Q: What is the target, and where does the binder sit?

A: The target is a DUF7768 domain-containing protein from Aurantimonas coralicida, possibly just one domain of it. The site is a largely hydrophobic surface of helices and strands, with neighboring loops. Every structure and binding outcome here is a computational estimate, and none has been measured.

Q: The binder is a 79-residue minibinder, and these are the starting sequences.

Target: METHKLAILCAPFRKRSAGDITRMKRAKSELLKRGWLPIFLPDTLVDVLDDDDDEQRVLAVAASSFFCRTMADFPDAEMVVVGLHMTVGMRSDVASWLDAGGPAPRNIADVIFNGEKEEVDDGGNH

Binder: MEIEEKEFDDPKFRKELKEFIRLLKEAKENPNDKELIKKLEKLLEKMAKNVGSEAEKVIVKFLKSLLKQLKEYIKILKQ

Backbone model:
Amino acid sequence: METHKLAILCAPFRKRSAGDITRMKRAKSELLKRGWLPIFLPDTLVDVLDDDDDEQRVLAVAASSFFCRTMADFPDAEMVVVGLHMTVGMRSDVASWLDAGGPAPRNIADVIFNGEKEEVDDGGNH
Amino acid sequence: MEIEEKEFDDPKFRKELKEFIRLLKEAKENPNDKELIKKLEKLLEKMAKNVGSEAEKVIVKFLKSLLKQLKEYIKILKQ
Repeated sequence: METHKLAILCAPFRKRSAGDITRMKRAKSELLKRGWLPIFLPDTLVDVLDDDDDEQRVLAVAASSFFCRTMADFPDAEMVVVGLHMTVGMRSDVASWLDAGGPAPRNIADVIFNGEKEEVDDGGNH
Repeated sequence: MEIEEKEFDDPKFRKELKEFIRLLKEAKENPNDKELIKKLEKLLEKMAKNVGSEAEKVIVKFLKSLLKQLKEYIKILKQ
């Protein structure tokens, strides 16, 4: 059995900047390289939802909350935060995850560089 | 009246969701096992037919997109 982990991504999903989108794509790529399965439920919801439809926004939040609670049951799942600031939706996802017994979320930088801290970015690579 | 929050206490859907994610992870780890993709497709159809709420329908739409992305990922790996 592989020891790969599930990465439940917690990141901005409404009114995303180009930087938010780029950070998410990079996070998914880096997690895949490290054997994680990155999962970001709102990504496809943002793509299919009308951004001025509050009813769909409420449904997306409810679905995300249920999903995060459910994923907390997986012993090999971790919530991974992507971004510098916590939005209202991200706080809701974290709360749902923690209420269900999920371990404290980790920042994406911590996950990516945890095994490489002895070889930080200044280790001869400019 | 129209929107009910109690549908989030749907243990059957929760169990199906957990099985789907477990199979999805297994399919990513075993990209040559075509039967895993067939199992995922059958489970997803079952889930879609049995959704009990609008929030569950949203989740099923996400799972469909996730399976599509996995299939594209596997296709690229074989090239």

Each round alters the best design so far, the template. What happens with Q69K, in the binder's helix 3?

A: It ranks about the same, so the template stays. Q69 only grazes target T44. The lysine forms a salt bridge with target D43 but also approaches the positive charge of target K28, and the two effects may cancel. Binder E29 also gains a hydrogen bond to the backbone of target H4.

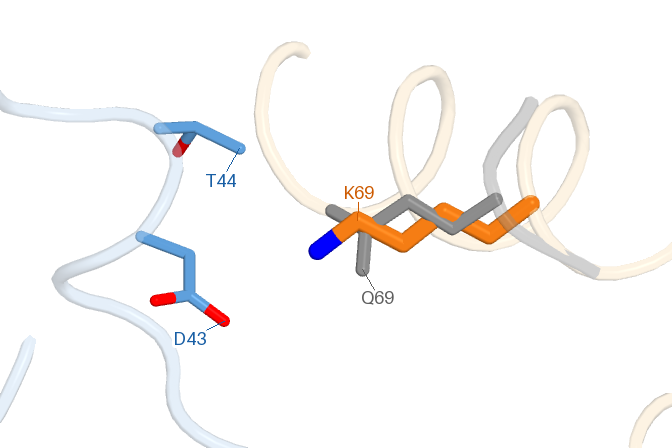
Q69K beside target D43 and T44, with the old side chain in gray, the new one in orange and target residues in blue. Throughout, dashed lines are the polar contacts of just the one model drawn; the text goes by what most predictions agree on, which may be fewer bonds.

Q: What about L17N in helix 1, together with E54V and F62I in helix 3?

A: The calculation strongly disfavors the set, and it is dropped. In the template, L17 lies against target F66, F67 and T70, E54 meets target L59, and F62 nestles among target I39, F40, L41, T44 and F67. The variant cannot be placed reliably, and this round cannot assign the loss to any one change.

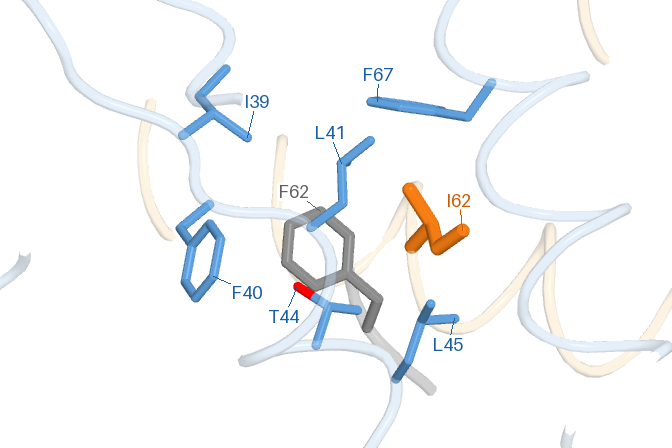
F62I with target I39, F40, L41, T44, L45 and F67.

Q: How does I21R, in helix 1, fare?

A: Predicted affinity falls sharply, so isoleucine stays. I21 sits against target L6, M71 and F74, all hydrophobic. There is no dependable model of the arginine complex, but burying a charge among those side chains would probably be costly.

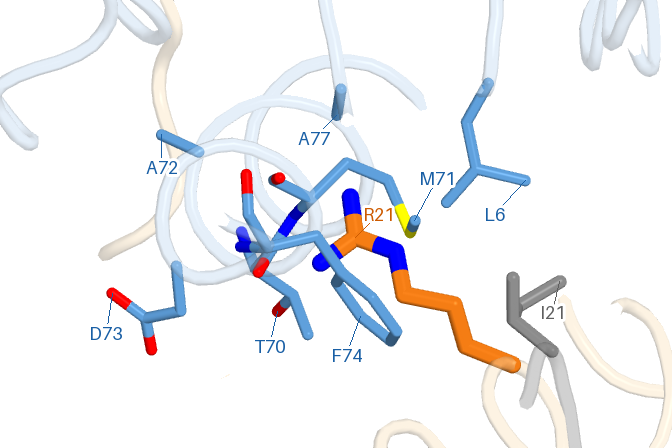
I21R laid onto the template's pose, near target L6, M71, D73 and F74.

Q: And R14Y, earlier in that helix?

A: It ranks far lower and is discarded. R14 rests on target F66 and T70 and hydrogen-bonds to the latter. A rigid tyrosine ring may be unable to match arginine's flexible reach, although the variant's position is too uncertain to show this.

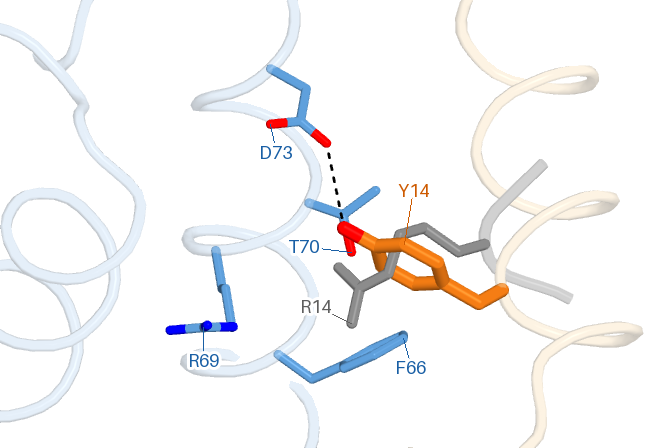
R14Y with target F66, R69, T70 and D73.

Q: What does F62L do in helix 3?

A: Predicted affinity hardly moves, and the template keeps phenylalanine. Leucine loses the contact with target F40 but still reaches target I39, L41, T44 and F67. An aromatic ring seems dispensable when another side chain covers most of this patch.

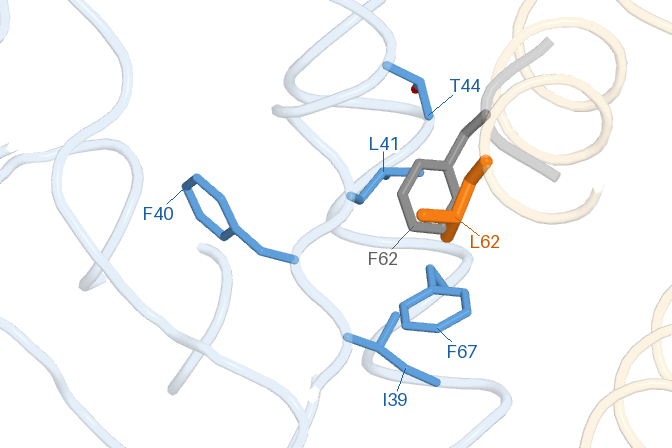
F62L among target I39, F40, L41, T44 and F67.

Q: Back in helix 1, what comes of L17K?

A: It is heavily disfavored by the calculation and goes no further. Leucine supplies a nonpolar surface for target F66, F67 and T70, whereas the lysine variant finds no convincing placement. A charged group is probably a poor partner for those aromatic rings.

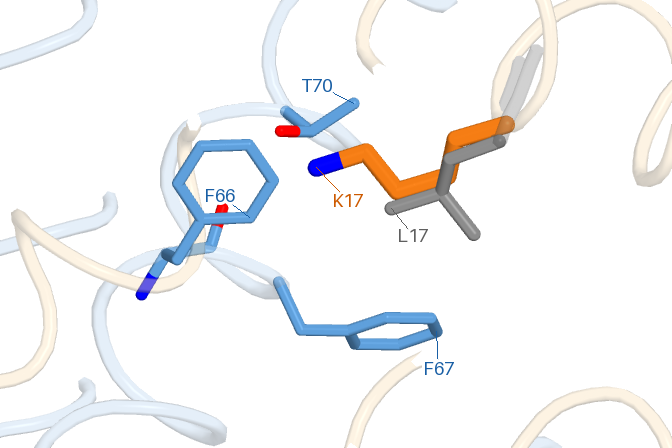
L17K superimposed on the template's pose, beside target F66, F67 and T70.

Q: What about K25L, farther along helix 1?

A: It ranks higher and becomes the template. K25 touches target H4 and L6, hydrogen-bonds to the backbone of that histidine and forms a salt bridge with target D76. Leucine gives up both polar links and settles against target H4, L37 and F74. Those links may not repay the cost of holding a lysine partly out of water at this hydrophobic edge.

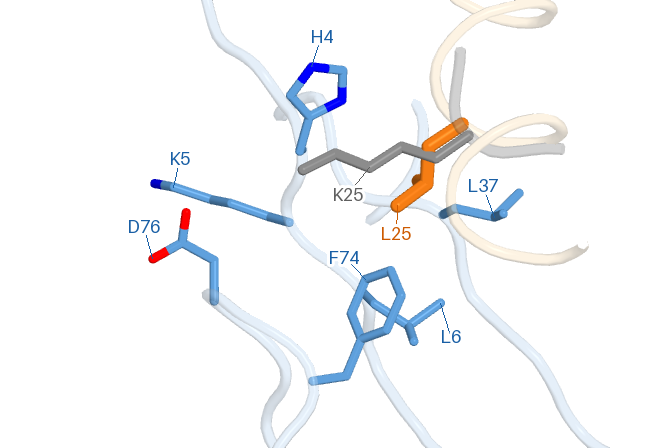
K25L with target H4, L6, L37, F74 and D76.

Q: How does the charge reversal E54K, in helix 3, turn out?

A: The ranking is essentially unchanged, so E54 remains. Both side chains lean on target L59, which suggests that the sign of the charge matters little for this contact.

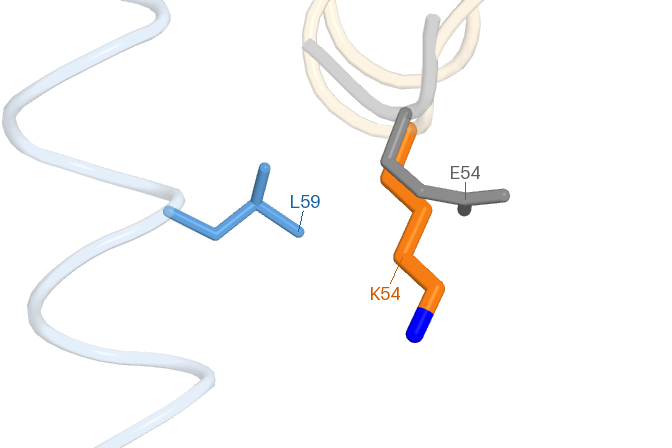
E54K next to target L59.

Q: And D10E, in the loop before helix 1?

A: The calculation has no clear preference, and the change is left out. D10 brushes target F66. The longer glutamate comes near the negative charge of target D73, with no evident penalty.

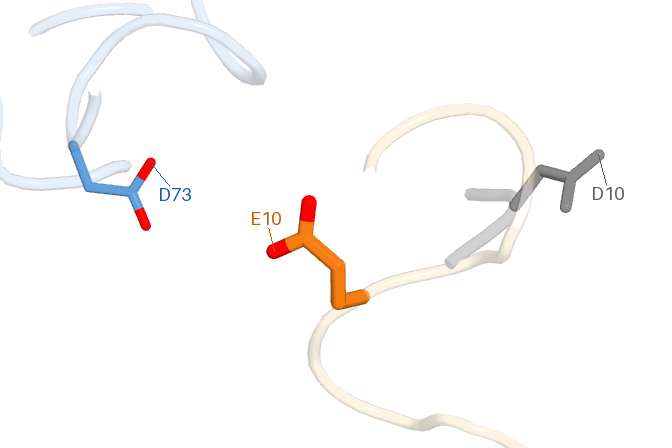
D10E near target D73, with the old binder laid onto the new pose.

Q: What does F8Y do in the same loop?

A: Predicted affinity stays about level, and F8 is retained. In these models either ring makes only glancing contact with target F66, so the added hydroxyl appears to have little to work with.

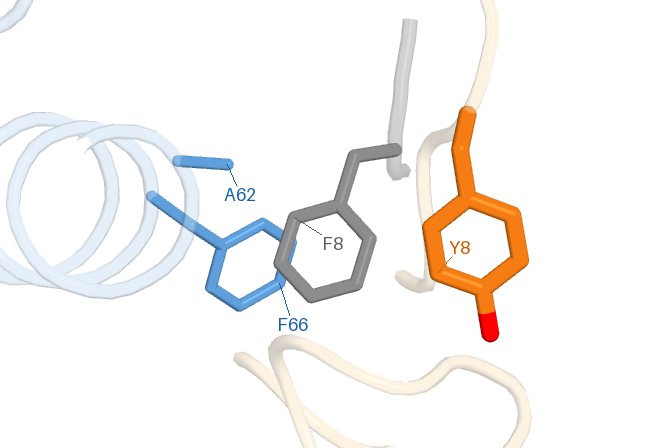
F8Y with target A62 and F66.

Q: What happens with I21F in helix 1?

A: Predicted affinity rises, and F21 joins L25 in the template. The ring keeps isoleucine's contacts with target L6, M71 and F74 and extends to target I39 and F67. Binder L25 also picks up target L6. The likely explanation is a hydrophobic pocket with room to spare. Arginine's result suggests that the extra bulk needs to be nonpolar.

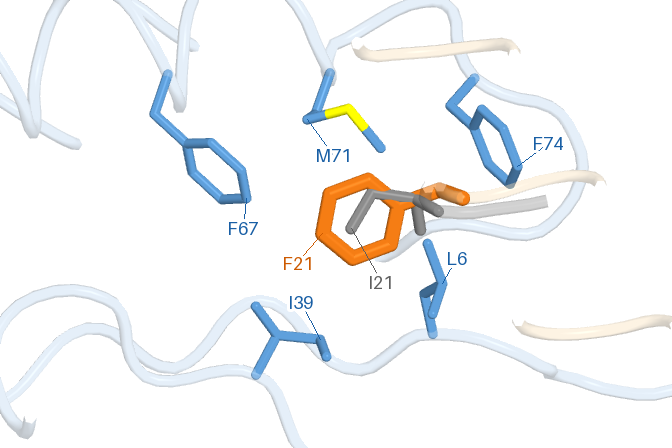
I21F among target L6, I39, F67, M71 and F74.

Q: How does L17N fare on its own?

A: It ranks far lower, so leucine stays. In this template L17 contacts target F67 and T70, while asparagine keeps only the threonine. Binder R14 also loses its packing against target R69. Together with the lysine result, this points to a need for hydrophobic cover over target F67. L17N could account for the earlier triple change's fall, though that does not clear E54V or F62I.

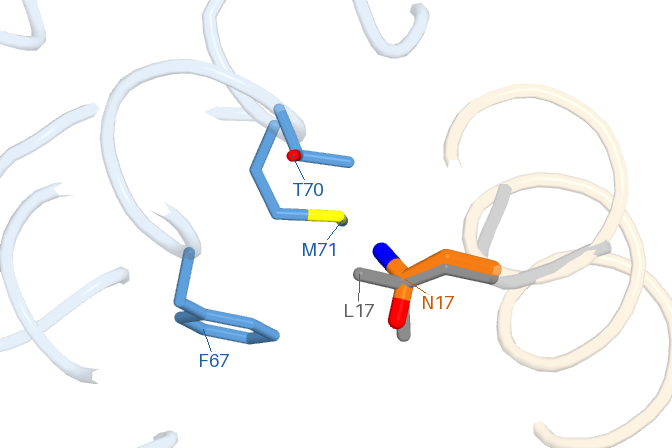
L17N with target F67, T70 and M71.

Q: What about L25E in helix 1, combined with A55I and F62Y in helix 3?

A: The combination is favored by the calculation, and all three enter the template. A55 touches only target A63, whereas the larger isoleucine spans target A62, A63 and F66. Y62 keeps target I39, F40, L41 and T44, loses target F67 and adds a hydrogen bond to the backbone of target F40. E25 holds on to target L6 and F74 but leaves target K5 and L37.

Elsewhere, the backbone of binder F8 gains a hydrogen bond to target R69, and binder K61 meets target T44. Binder R14 moves away from target R69, removing both a contact and a close pairing of positive charges, and binder K28 slips off target L37. Fuller packing at 55 and the hydrogen bond at 62 are plausible contributors, but neither is isolated here.

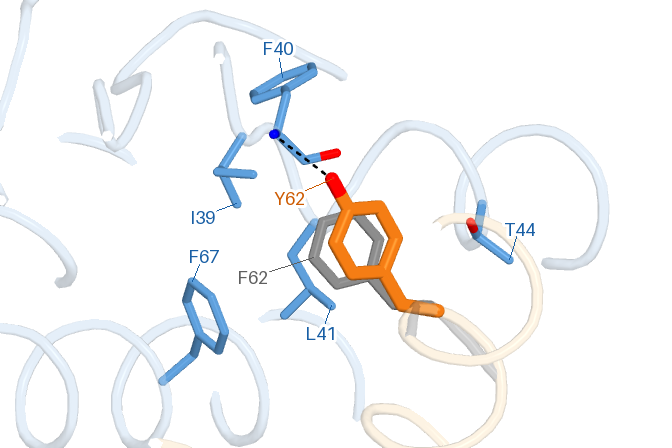
F62Y beside target I39, F40, L41, T44 and F67.

Q: What if E25L puts the leucine back?

A: It ranks about level, so E25 stays. Leucine adds target L37 to the contacts with target L6 and F74. Binder R14 returns toward target R69 and hydrogen-bonds to target T70, while the new contacts of binder F8 and K61 disappear. The previous gain therefore probably comes from A55I, F62Y or both. Since glutamate serves about as well as leucine, K25L may owe more to removing lysine than to adding a hydrophobic group.

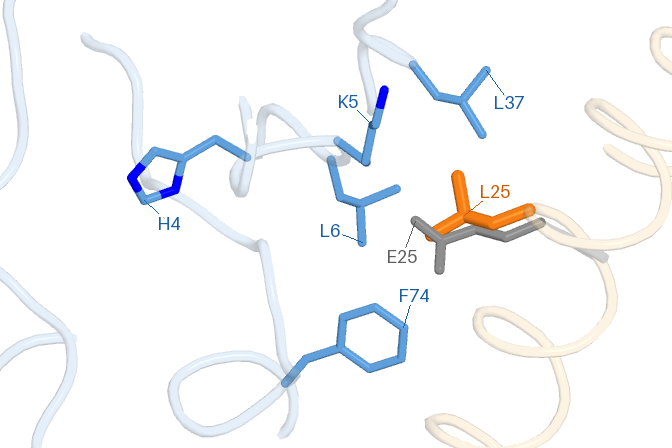
E25L with target H4, K5, L6, L37 and F74.

Q: What is the effect of Y62T in helix 3?

A: Predicted affinity falls, and tyrosine is kept. Threonine touches target L41 and T44 and hydrogen-bonds to the latter, but loses target I39 and F40, including the backbone hydrogen bond. Binder I3, K28 and S65 gain contacts with target V58, L37 and T44, respectively, while binder E25 loses target L6 and binder K61 loses target T44. Threonine seems too short to cover the patch that tyrosine, phenylalanine and leucine reach across.

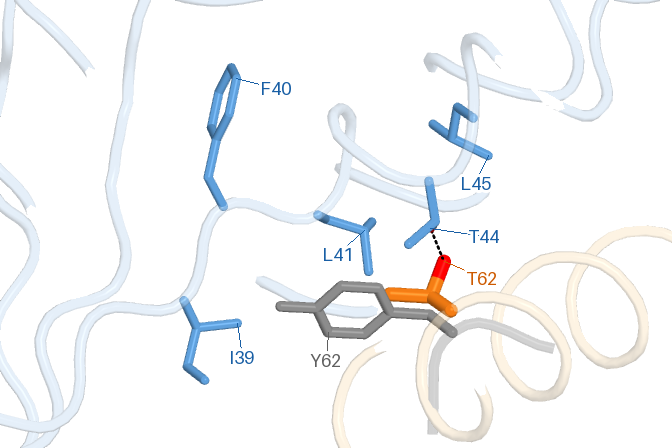
Y62T with target I39, F40, L41, T44 and L45.

Q: How do L17M and K28F in helix 1 fare with S65I in helix 3?

A: The set is neither favored nor disfavored, and it is not adopted. M17 keeps target F67 and T70 and adds target F66. K28 only skims target L37, while F28 rests against target H4 and L37. I65 firms up serine's faint contact with target T44. The added contacts do not explain the flat result, and gains and losses could be offsetting each other.

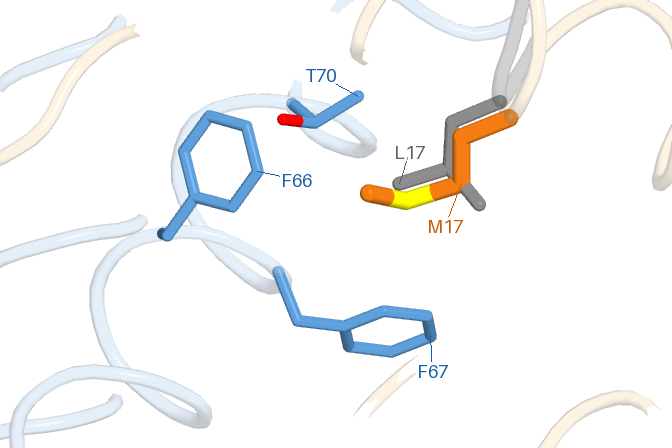
L17M beside target F66, F67 and T70.

Q: And K28F alone?

A: Predicted affinity is about the same, leaving K28 in place. The ring again lies against target H4 and L37, while binder K61 loses target T44. Extra packing at this edge appears to add little, which also suggests that L17M and S65I are roughly neutral as a pair.

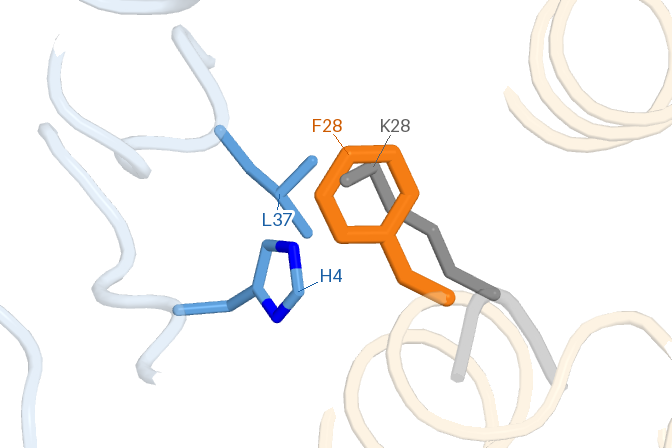
K28F next to target H4 and L37.

Q: Which design comes out best overall?

A: It is the template carrying I21F, K25E, A55I and F62Y relative to the start. It ranks far higher than the starting design, and its interface is predicted with confidence.

Final binder: MEIEEKEFDDPKFRKELKEFFRLLEEAKENPNDKELIKKLEKLLEKMAKNVGSEIEKVIVKYLKSLLKQLKEYIKILKQ

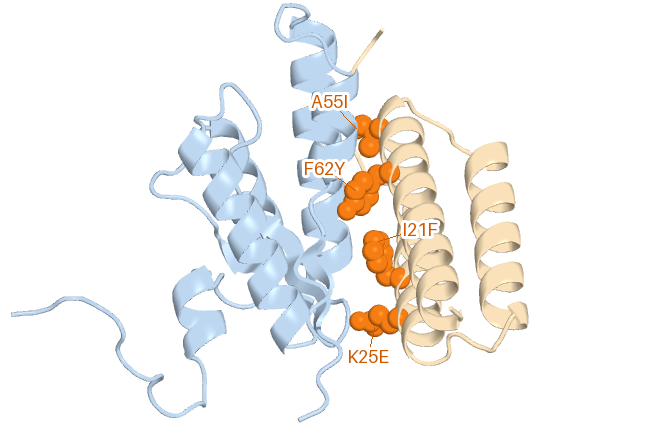
The whole final complex, with the target in pale blue, the binder in pale orange and the side chains that differ from the start as orange spheres.

Q: What does this target want from a binder?

A: The predictions favor two helices that cover its hydrophobic surface. On binder helix 1, they favor phenylalanine at 21, reaching target L6, I39, F67, M71 and F74, and a nonpolar side chain at 17 over target F67, either leucine or possibly methionine. Arginine is much preferred to tyrosine at 14, beside target F66 and T70.

On helix 3, they favor a sizeable side chain at 62 that reaches target I39. Tyrosine there with isoleucine at 55 is the best-ranked pairing, though their separate shares are unknown. Leucine and glutamate both suit position 25, and the single changes tried at 8, 10, 28, 54 and 69 make little difference.

For predicted affinity, the things to avoid are asparagine or lysine at 17, arginine at 21 and tyrosine at 14, along with the less costly threonine at 62 and lysine at 25.